# Fitting a minibinder to ribonuclease VapC

A phenylalanine on one helix of the bacterial ribonuclease VapC marked the site for this 63-residue minibinder. Leucines and an alanine joined it in a nonpolar patch, while prolines and polar side chains filled out the surrounding surface.

Target sequence: MYLLDTNIISDTRRPERTNSGLQQWLADKDPAAFYTSAIVMMELERGVLGIERKDQAQGAILRQWLEDTVKPAFSGRILPIDEATAEICAALHIPDRSPENDAWIAATAKQHRLILVTRNTADFERTGVKLFNPFTD

Starting binder: QITFFQLFDLIAAFFKEYGDTSEEARAKLKAELVEKYGGKRPAKVRRDFDAAWDAFREHFLAQ

The two are predicted to dock like this:
Amino acid sequence: MYLLDTNIISDTRRPERTNSGLQQWLADKDPAAFYTSAIVMMELERGVLGIERKDQAQGAILRQWLEDTVKPAFSGRILPIDEATAEICAALHIPDRSPENDAWIAATAKQHRLILVTRNTADFERTGVKLFNPFTD
Amino acid sequence: QITFFQLFDLIAAFFKEYGDTSEEARAKLKAELVEKYGGKRPAKVRRDFDAAWDAFREHFLAQ
Repeated sequence: MYLLDTNIISDTRRPERTNSGLQQWLADKDPAAFYTSAIVMMELERGVLGIERKDQAQGAILRQWLEDTVKPAFSGRILPIDEATAEICAALHIPDRSPENDAWIAATAKQHRLILVTRNTADFERTGVKLFNPFTD
Repeated sequence: QITFFQLFDLIAAFFKEYGDTSEEARAKLKAELVEKYGGKRPAKVRRDFDAAWDAFREHFLAQ
């Protein structure tokens, strides 16, 4: 079971440009095994809002993708933050603070014993979360 | 190899263009996509299509 981070989901938007390792890995796995987090959804929404402000036409394309592809594709598999998530996340800030969103994403993956799928494994190494980078395969 | 996300995109594009969620449209689109993208794993593509179609319809009706 896997938790897909923001960069993984974003890379799927233009399938003709999707990294070949990621493409093969996604095609080989059961899609019922793919989860994401509320924090990832917030990052995607924030990105779409940013583009909508700068470029109305491109923003509409991204909005359609987020609303009509991403959200339904992960329906029932977008994991929330709860008290258990918060306890795990707090521990990731000791002894040294972590980037807030990364800590929440890693805590979600740890809470549910999911493998965090990310391009940026270095950003998560100290969290002890299980990691997979499909871009290196 | 076609991914679940690509299948979902194709279903969403089909619905946007034709507005047709009938079982006849489902069967026709499914056969077309399995023929075009089934490759070595047509049964998996059929299962992934069914999951994507059901998820898309569930989401659309929930709005």

At the start, binder F5 lay against that phenylalanine, target F74, and against target L4, T12, L26 and A73. Each step below added mutations to the template, meaning the best design so far. Every structure was predicted and every binding outcome inferred from those predictions, with nothing measured.

## Step 1: Positions 1 and 16

Once Q to M at position 1 and K to R at position 16 were in the sequence, predicted affinity was higher. In the binder's opening loop, M1 kept a backbone hydrogen bond to target Q23. On its first helix, R16 kept the hydrogen bond to target Q64, packed against it and added a salt bridge to target D68. That charge pairing may have helped, though neither mutation was tested alone. Both were carried forward.

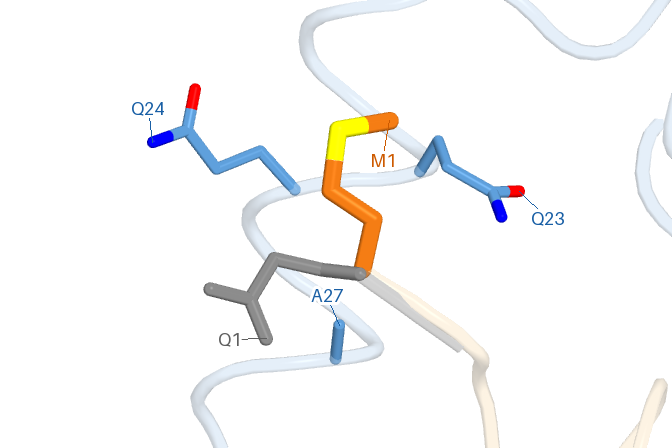
Q to M at position 1, with the old side chain gray, the new one orange and target Q23, Q24 and A27 blue. Each close-up shows one of several predicted models, with close polar atoms joined by dashes; only those that persist from model to model count as bonds in the text.

## Step 2: Positions 16 and 56

Bearing R to K at position 16 and F to E at position 56, the binder was predicted to bind more strongly. The salt bridge to target D68 disappeared, so it was evidently dispensable. On the binder's third helix, F56 had only grazed D68, whereas E56 rested against target P72. Binder R41 also gained a hydrogen bond to the backbone of target D28. These gains may have outweighed the loss, and the variant became the template.

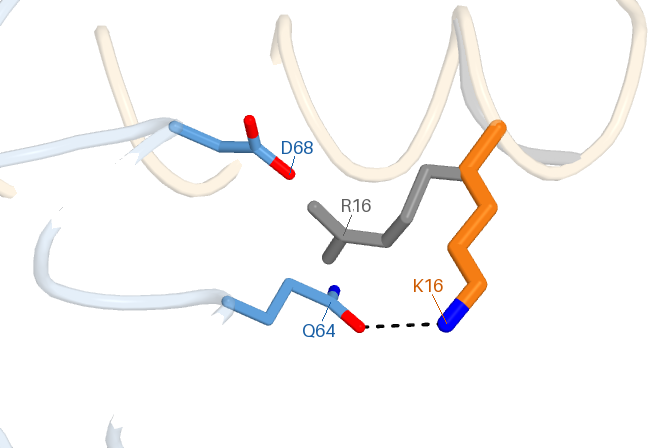
R to K at position 16, beside target Q64 and D68.

## Step 3: Positions 3 and 6

The variant with T to I at position 3 and Q to Y at position 6 engaged the target far less strongly than the template in the prediction. Binder T3 had nestled against target Q23, L26 and A27, while binder Q6 touched target P15 and hydrogen-bonded to Q23. The variant could not be placed reliably, so crowding around Q23 by the bulkier side chains was only a guess. Neither mutation was kept.

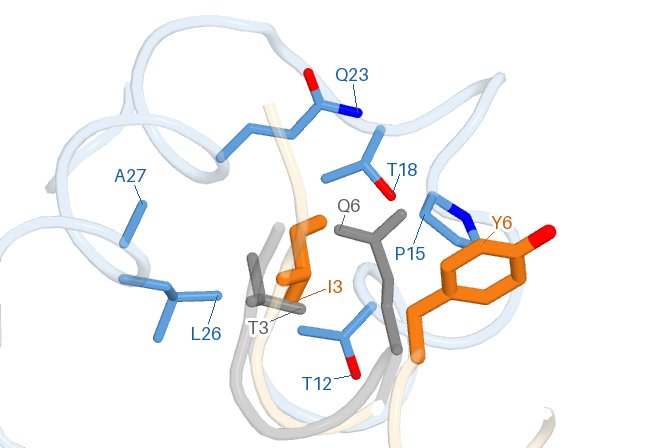
T to I at position 3 and Q to Y at position 6, near target P15, Q23, L26 and A27.

## Step 4: Positions 4 and 16

When the binder underwent F to N at position 4 and K to M at position 16, its complex was expected to form far less readily. No dependable arrangement emerged, and the template stood. A small polar asparagine probably could not replace the ring lying on target P31 and A73, and methionine lacked the amine that had bonded to target Q64.

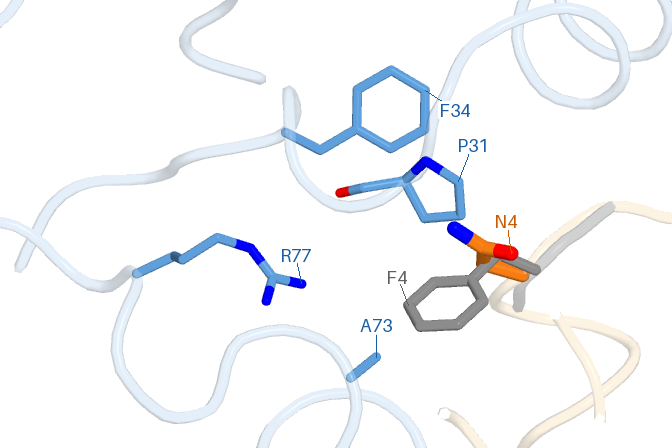
F to N at position 4, overlaid on the template's pose near target P31 and A73.

## Step 5: Positions 16 and 56

Carrying K to H at position 16 and E to P at position 56, the binder fell far short of the template in modelled binding. Its position on the target was uncertain, and it was dropped. Proline disrupts helical hydrogen bonding and may have distorted the third helix beside target P72, while histidine may have been too short to reach target Q64.

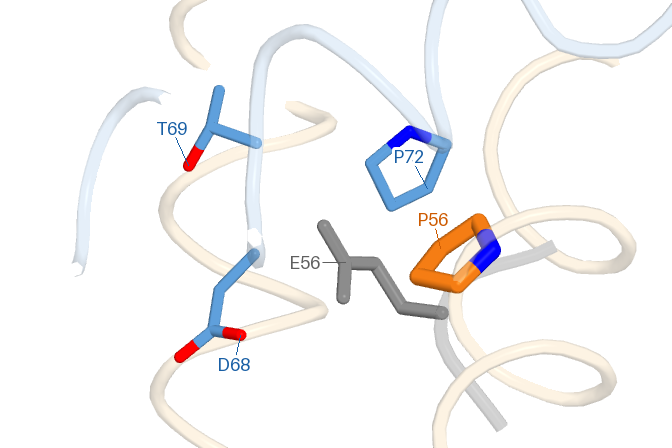
E to P at position 56, with target D68, T69 and P72.

## Step 6: Positions 6 and 8

With Q to E at position 6 and F to L at position 8 in place, computed affinity was far lower. The model gave no trustworthy complex, and the template stayed. Glutamate put a charge where a neutral amide had met target P15 and Q23, and leucine replaced a ring touching target T69, P72 and A73. This step alone could not separate their effects.

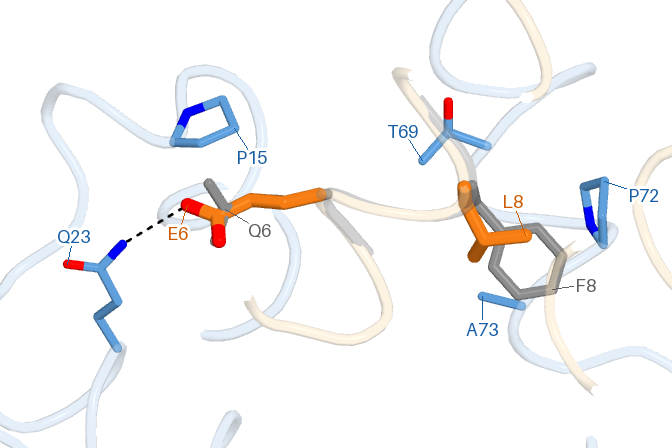
Q to E at position 6 and F to L at position 8, with target P15, Q23, T69, P72 and A73.

## Step 7: Positions 12 and 56

Bearing A to V at position 12 and E to D at position 56, the binder was predicted to bind far less strongly. Binder A12 had just brushed target D68, and binder E56 had leaned on target P72. Both replacements favor helices less, and aspartate has a shorter reach, but without a reliable structure these explanations remained tentative. Both mutations were discarded.

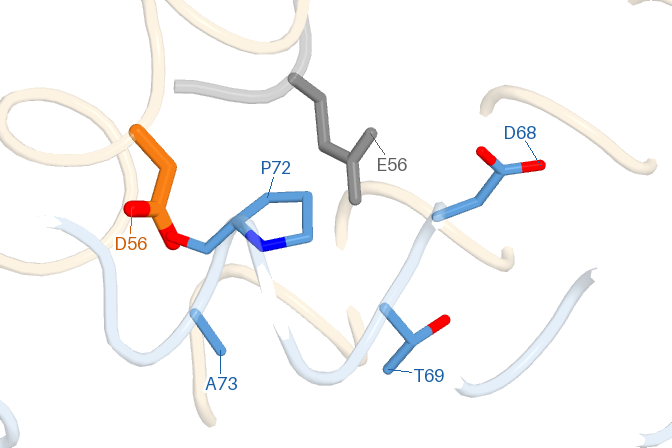
E to D at position 56, overlaid on the template's pose near target D68 and P72.

## Step 8: Positions 1 and 59

The variant with M to Q at position 1 and H to L at position 59 engaged the target less strongly in the model, and was set aside. Binder H59 had hydrogen-bonded to target D68 and the backbone of E67 while resting on P72. Leucine, whose side chain cannot make such bonds, only skimmed E67 and P72. Binder Q1 still touched target A27 but lacked the backbone bond to Q23. The lost polar contacts plausibly accounted for the decline.

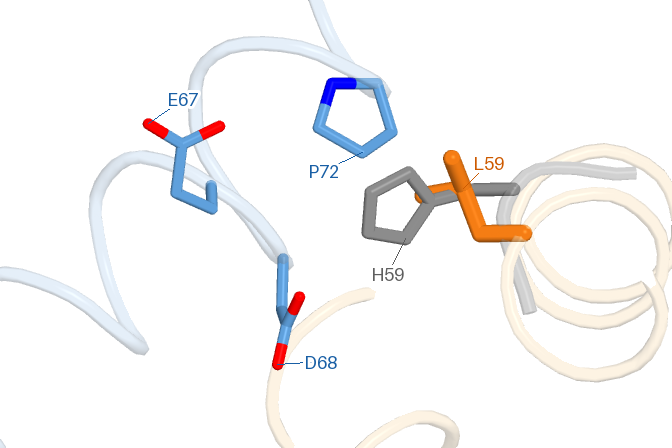
H to L at position 59, with target E67, D68 and P72.

## Step 9: Positions 2 and 5

After I to K at position 2 and F to K at position 5, the complex was expected to form far less readily. Binder I2 had hardly met target A27, but binder F5 had occupied the nonpolar patch around target F74. Burying a charge there seemed the likelier problem, although the variant found no convincing placement. The template was unchanged.

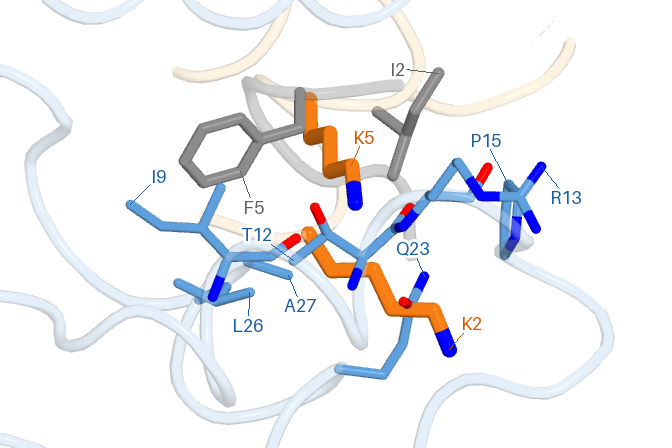
I to K at position 2 and F to K at position 5, overlaid on the template's pose near target T12, L26 and A27.

## Step 10: Positions 8 and 16

Carrying F to N at position 8 and K to L at position 16, the binder greatly underperformed the template in predicted binding, and was not kept. Its contacts could not be read with confidence. Asparagine was perhaps too polar for target P72 and A73, and leucine could not supply the hydrogen bond to target Q64.

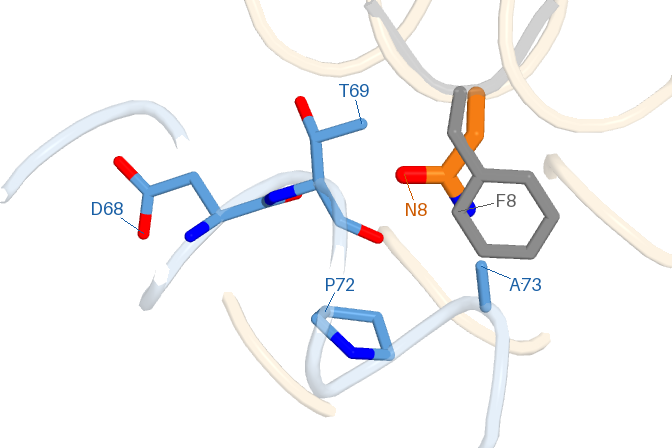
F to N at position 8, overlaid on the template's pose near target T69, P72 and A73.

## Step 11: Positions 5 and 16

Once F to N at position 5 and K to R at position 16 were in the sequence, predicted affinity was far lower. No clear binding mode appeared, and the template held. Arginine had been tolerated in step 1, so suspicion fell on asparagine, a small polar substitute for the ring against target L4, L26 and F74.

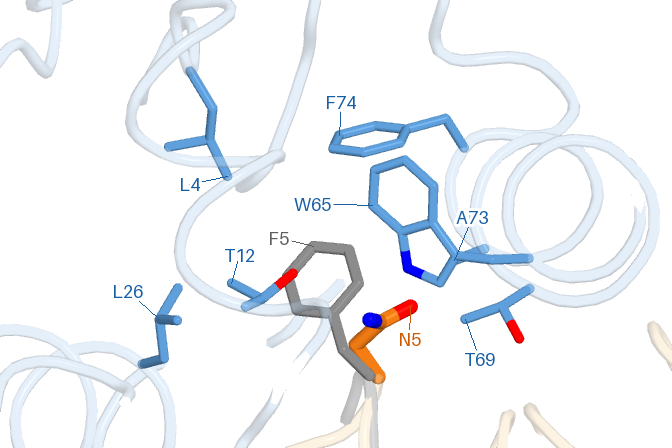
F to N at position 5, overlaid on the template's pose near target L4, L26 and F74.

## Step 12: Positions 8 and 47

Bearing F to L at position 8 and R to K at position 47, the binder was predicted to bind far more strongly, and became the template. Binder L8 kept contact with target A73 but gave up T69 and P72. Binder K47 grazed target D30, where arginine had made no steady contact. Elsewhere, binder F5 reached target F34 and binder A55 met target P72, though binder R41 lost its bond to the backbone of target D28.

The smaller leucine may have let neighboring residues settle closer, but its effect was not isolated. Its presence here also suggested that glutamate at position 6 had been the trouble in step 6.

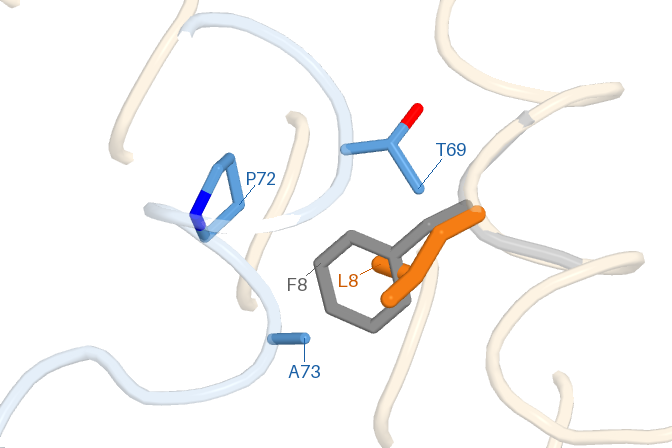
F to L at position 8, with target T69, P72 and A73.

## Step 13: Positions 5 and 8

The variant with F to I at position 5 and L to T at position 8 engaged the target far less strongly in the prediction. It lacked a credible docked structure and was dropped. Isoleucine, although nonpolar, probably could not span the patch around target L4, F34 and F74, and threonine offered target A73 less nonpolar surface.

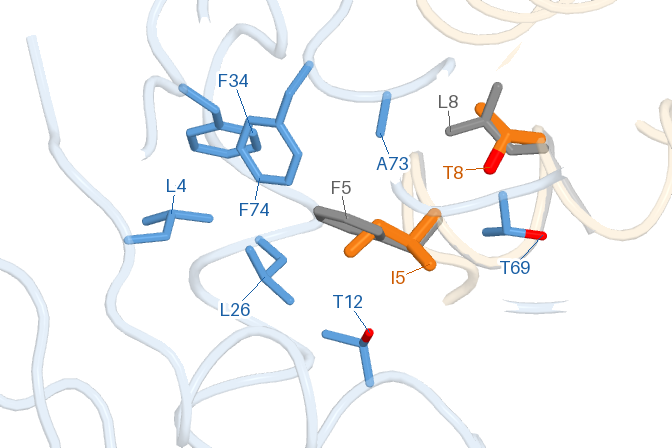
F to I at position 5 and L to T at position 8, overlaid on the template's pose near target F34, A73 and F74.

## Step 14: Positions 41 and 55

When the binder underwent R to K at position 41 and A to L at position 55, its complex was expected to form far less readily. The contacts did not explain this. In a binder loop, K41 preserved the salt bridge to target D28, while binder L55 still touched target P72 and binder H59 added packing against target D68. The template stayed.

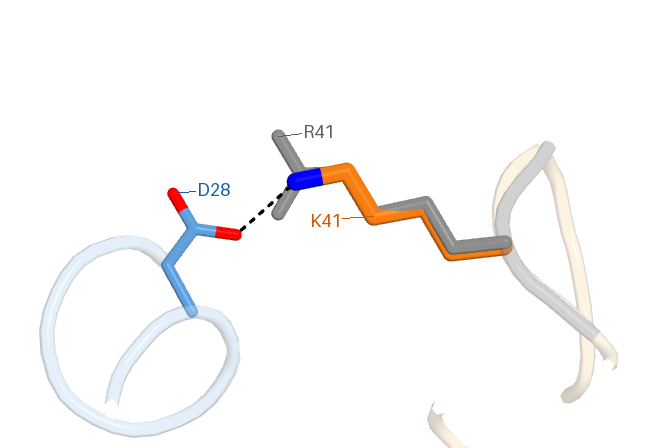
R to K at position 41, beside target D28.

## Step 15: Positions 16 and 44

Carrying K to E at position 16 and K to I at position 44, the binder trailed the template badly in computed binding, and was discarded. Its placement was unresolved. Binder K44 had touched target D28 and donated hydrogen bonds to the backbones of A27 and K29, bonds that isoleucine could not replace. Glutamate may also have been repelled by target D68.

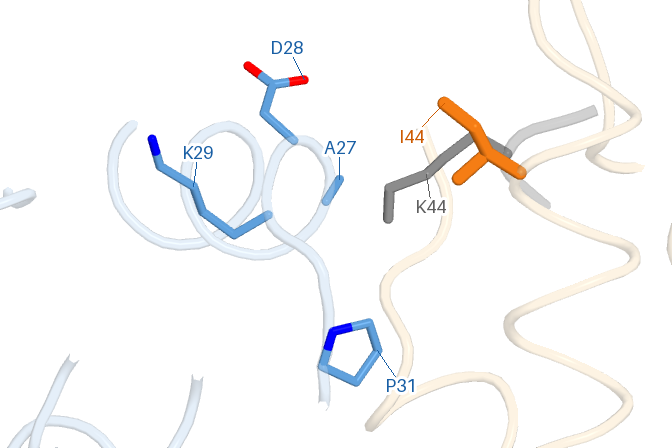
K to I at position 44, with target A27, D28 and K29.

## Step 16: Positions 4 and 8

With F to P at position 4 and L to F at position 8 in place, predicted affinity was lower. Binder P4 touched target P31 but no longer A73. The restored binder F8 met target P72 and A73, while binder A55 lost P72 and binder A12 gained target D68. Losing one ring and crowding with the other may both have contributed. Neither mutation was kept.

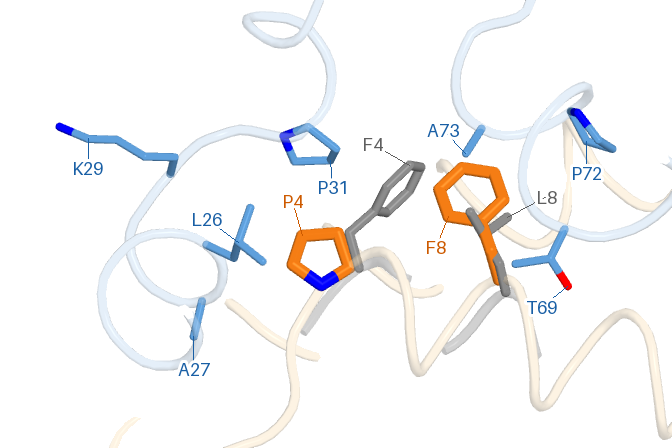
F to P at position 4 and L to F at position 8, with target P31, P72 and A73.

## What this target wants

The best design came from step 12 and ranked far above the start in predicted binding, differing from it by M1, L8, K47 and E56.

Final binder: MITFFQLLDLIAAFFKEYGDTSEEARAKLKAELVEKYGGKRPAKVRKDFDAAWDAEREHFLAQ

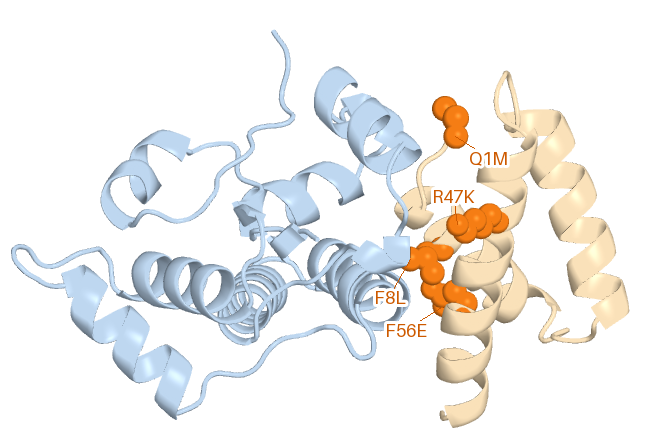
The final complex, with the target pale blue, the binder pale orange and side chains that differ from the start as orange spheres.

The predictions favored a nonpolar center on the binder's first helix: aromatic F5 in the patch around target F74, aromatic F4 over target P31 and A73, and the more compact L8 alongside. On the third helix, they favored small A55 and helix-compatible E56 against target P72.

Around that center, they favored hydrogen bonds from binder Q6 to target Q23, binder K16 to target Q64, binder K44 to the target backbone, and binder H59 to target E67 and D68. Binder R41 paired with target D28. Binder D9 bonded to target T69 but was never varied.

The predictions disfavored variants that removed the rings at binder positions 4 or 5, made position 8 polar, put charge or bulk at position 6, enlarged position 55, placed proline or aspartate at position 56, or stripped hydrogen-bonding groups from the rim. Because mutations always came in pairs, each single-position preference remained an inference.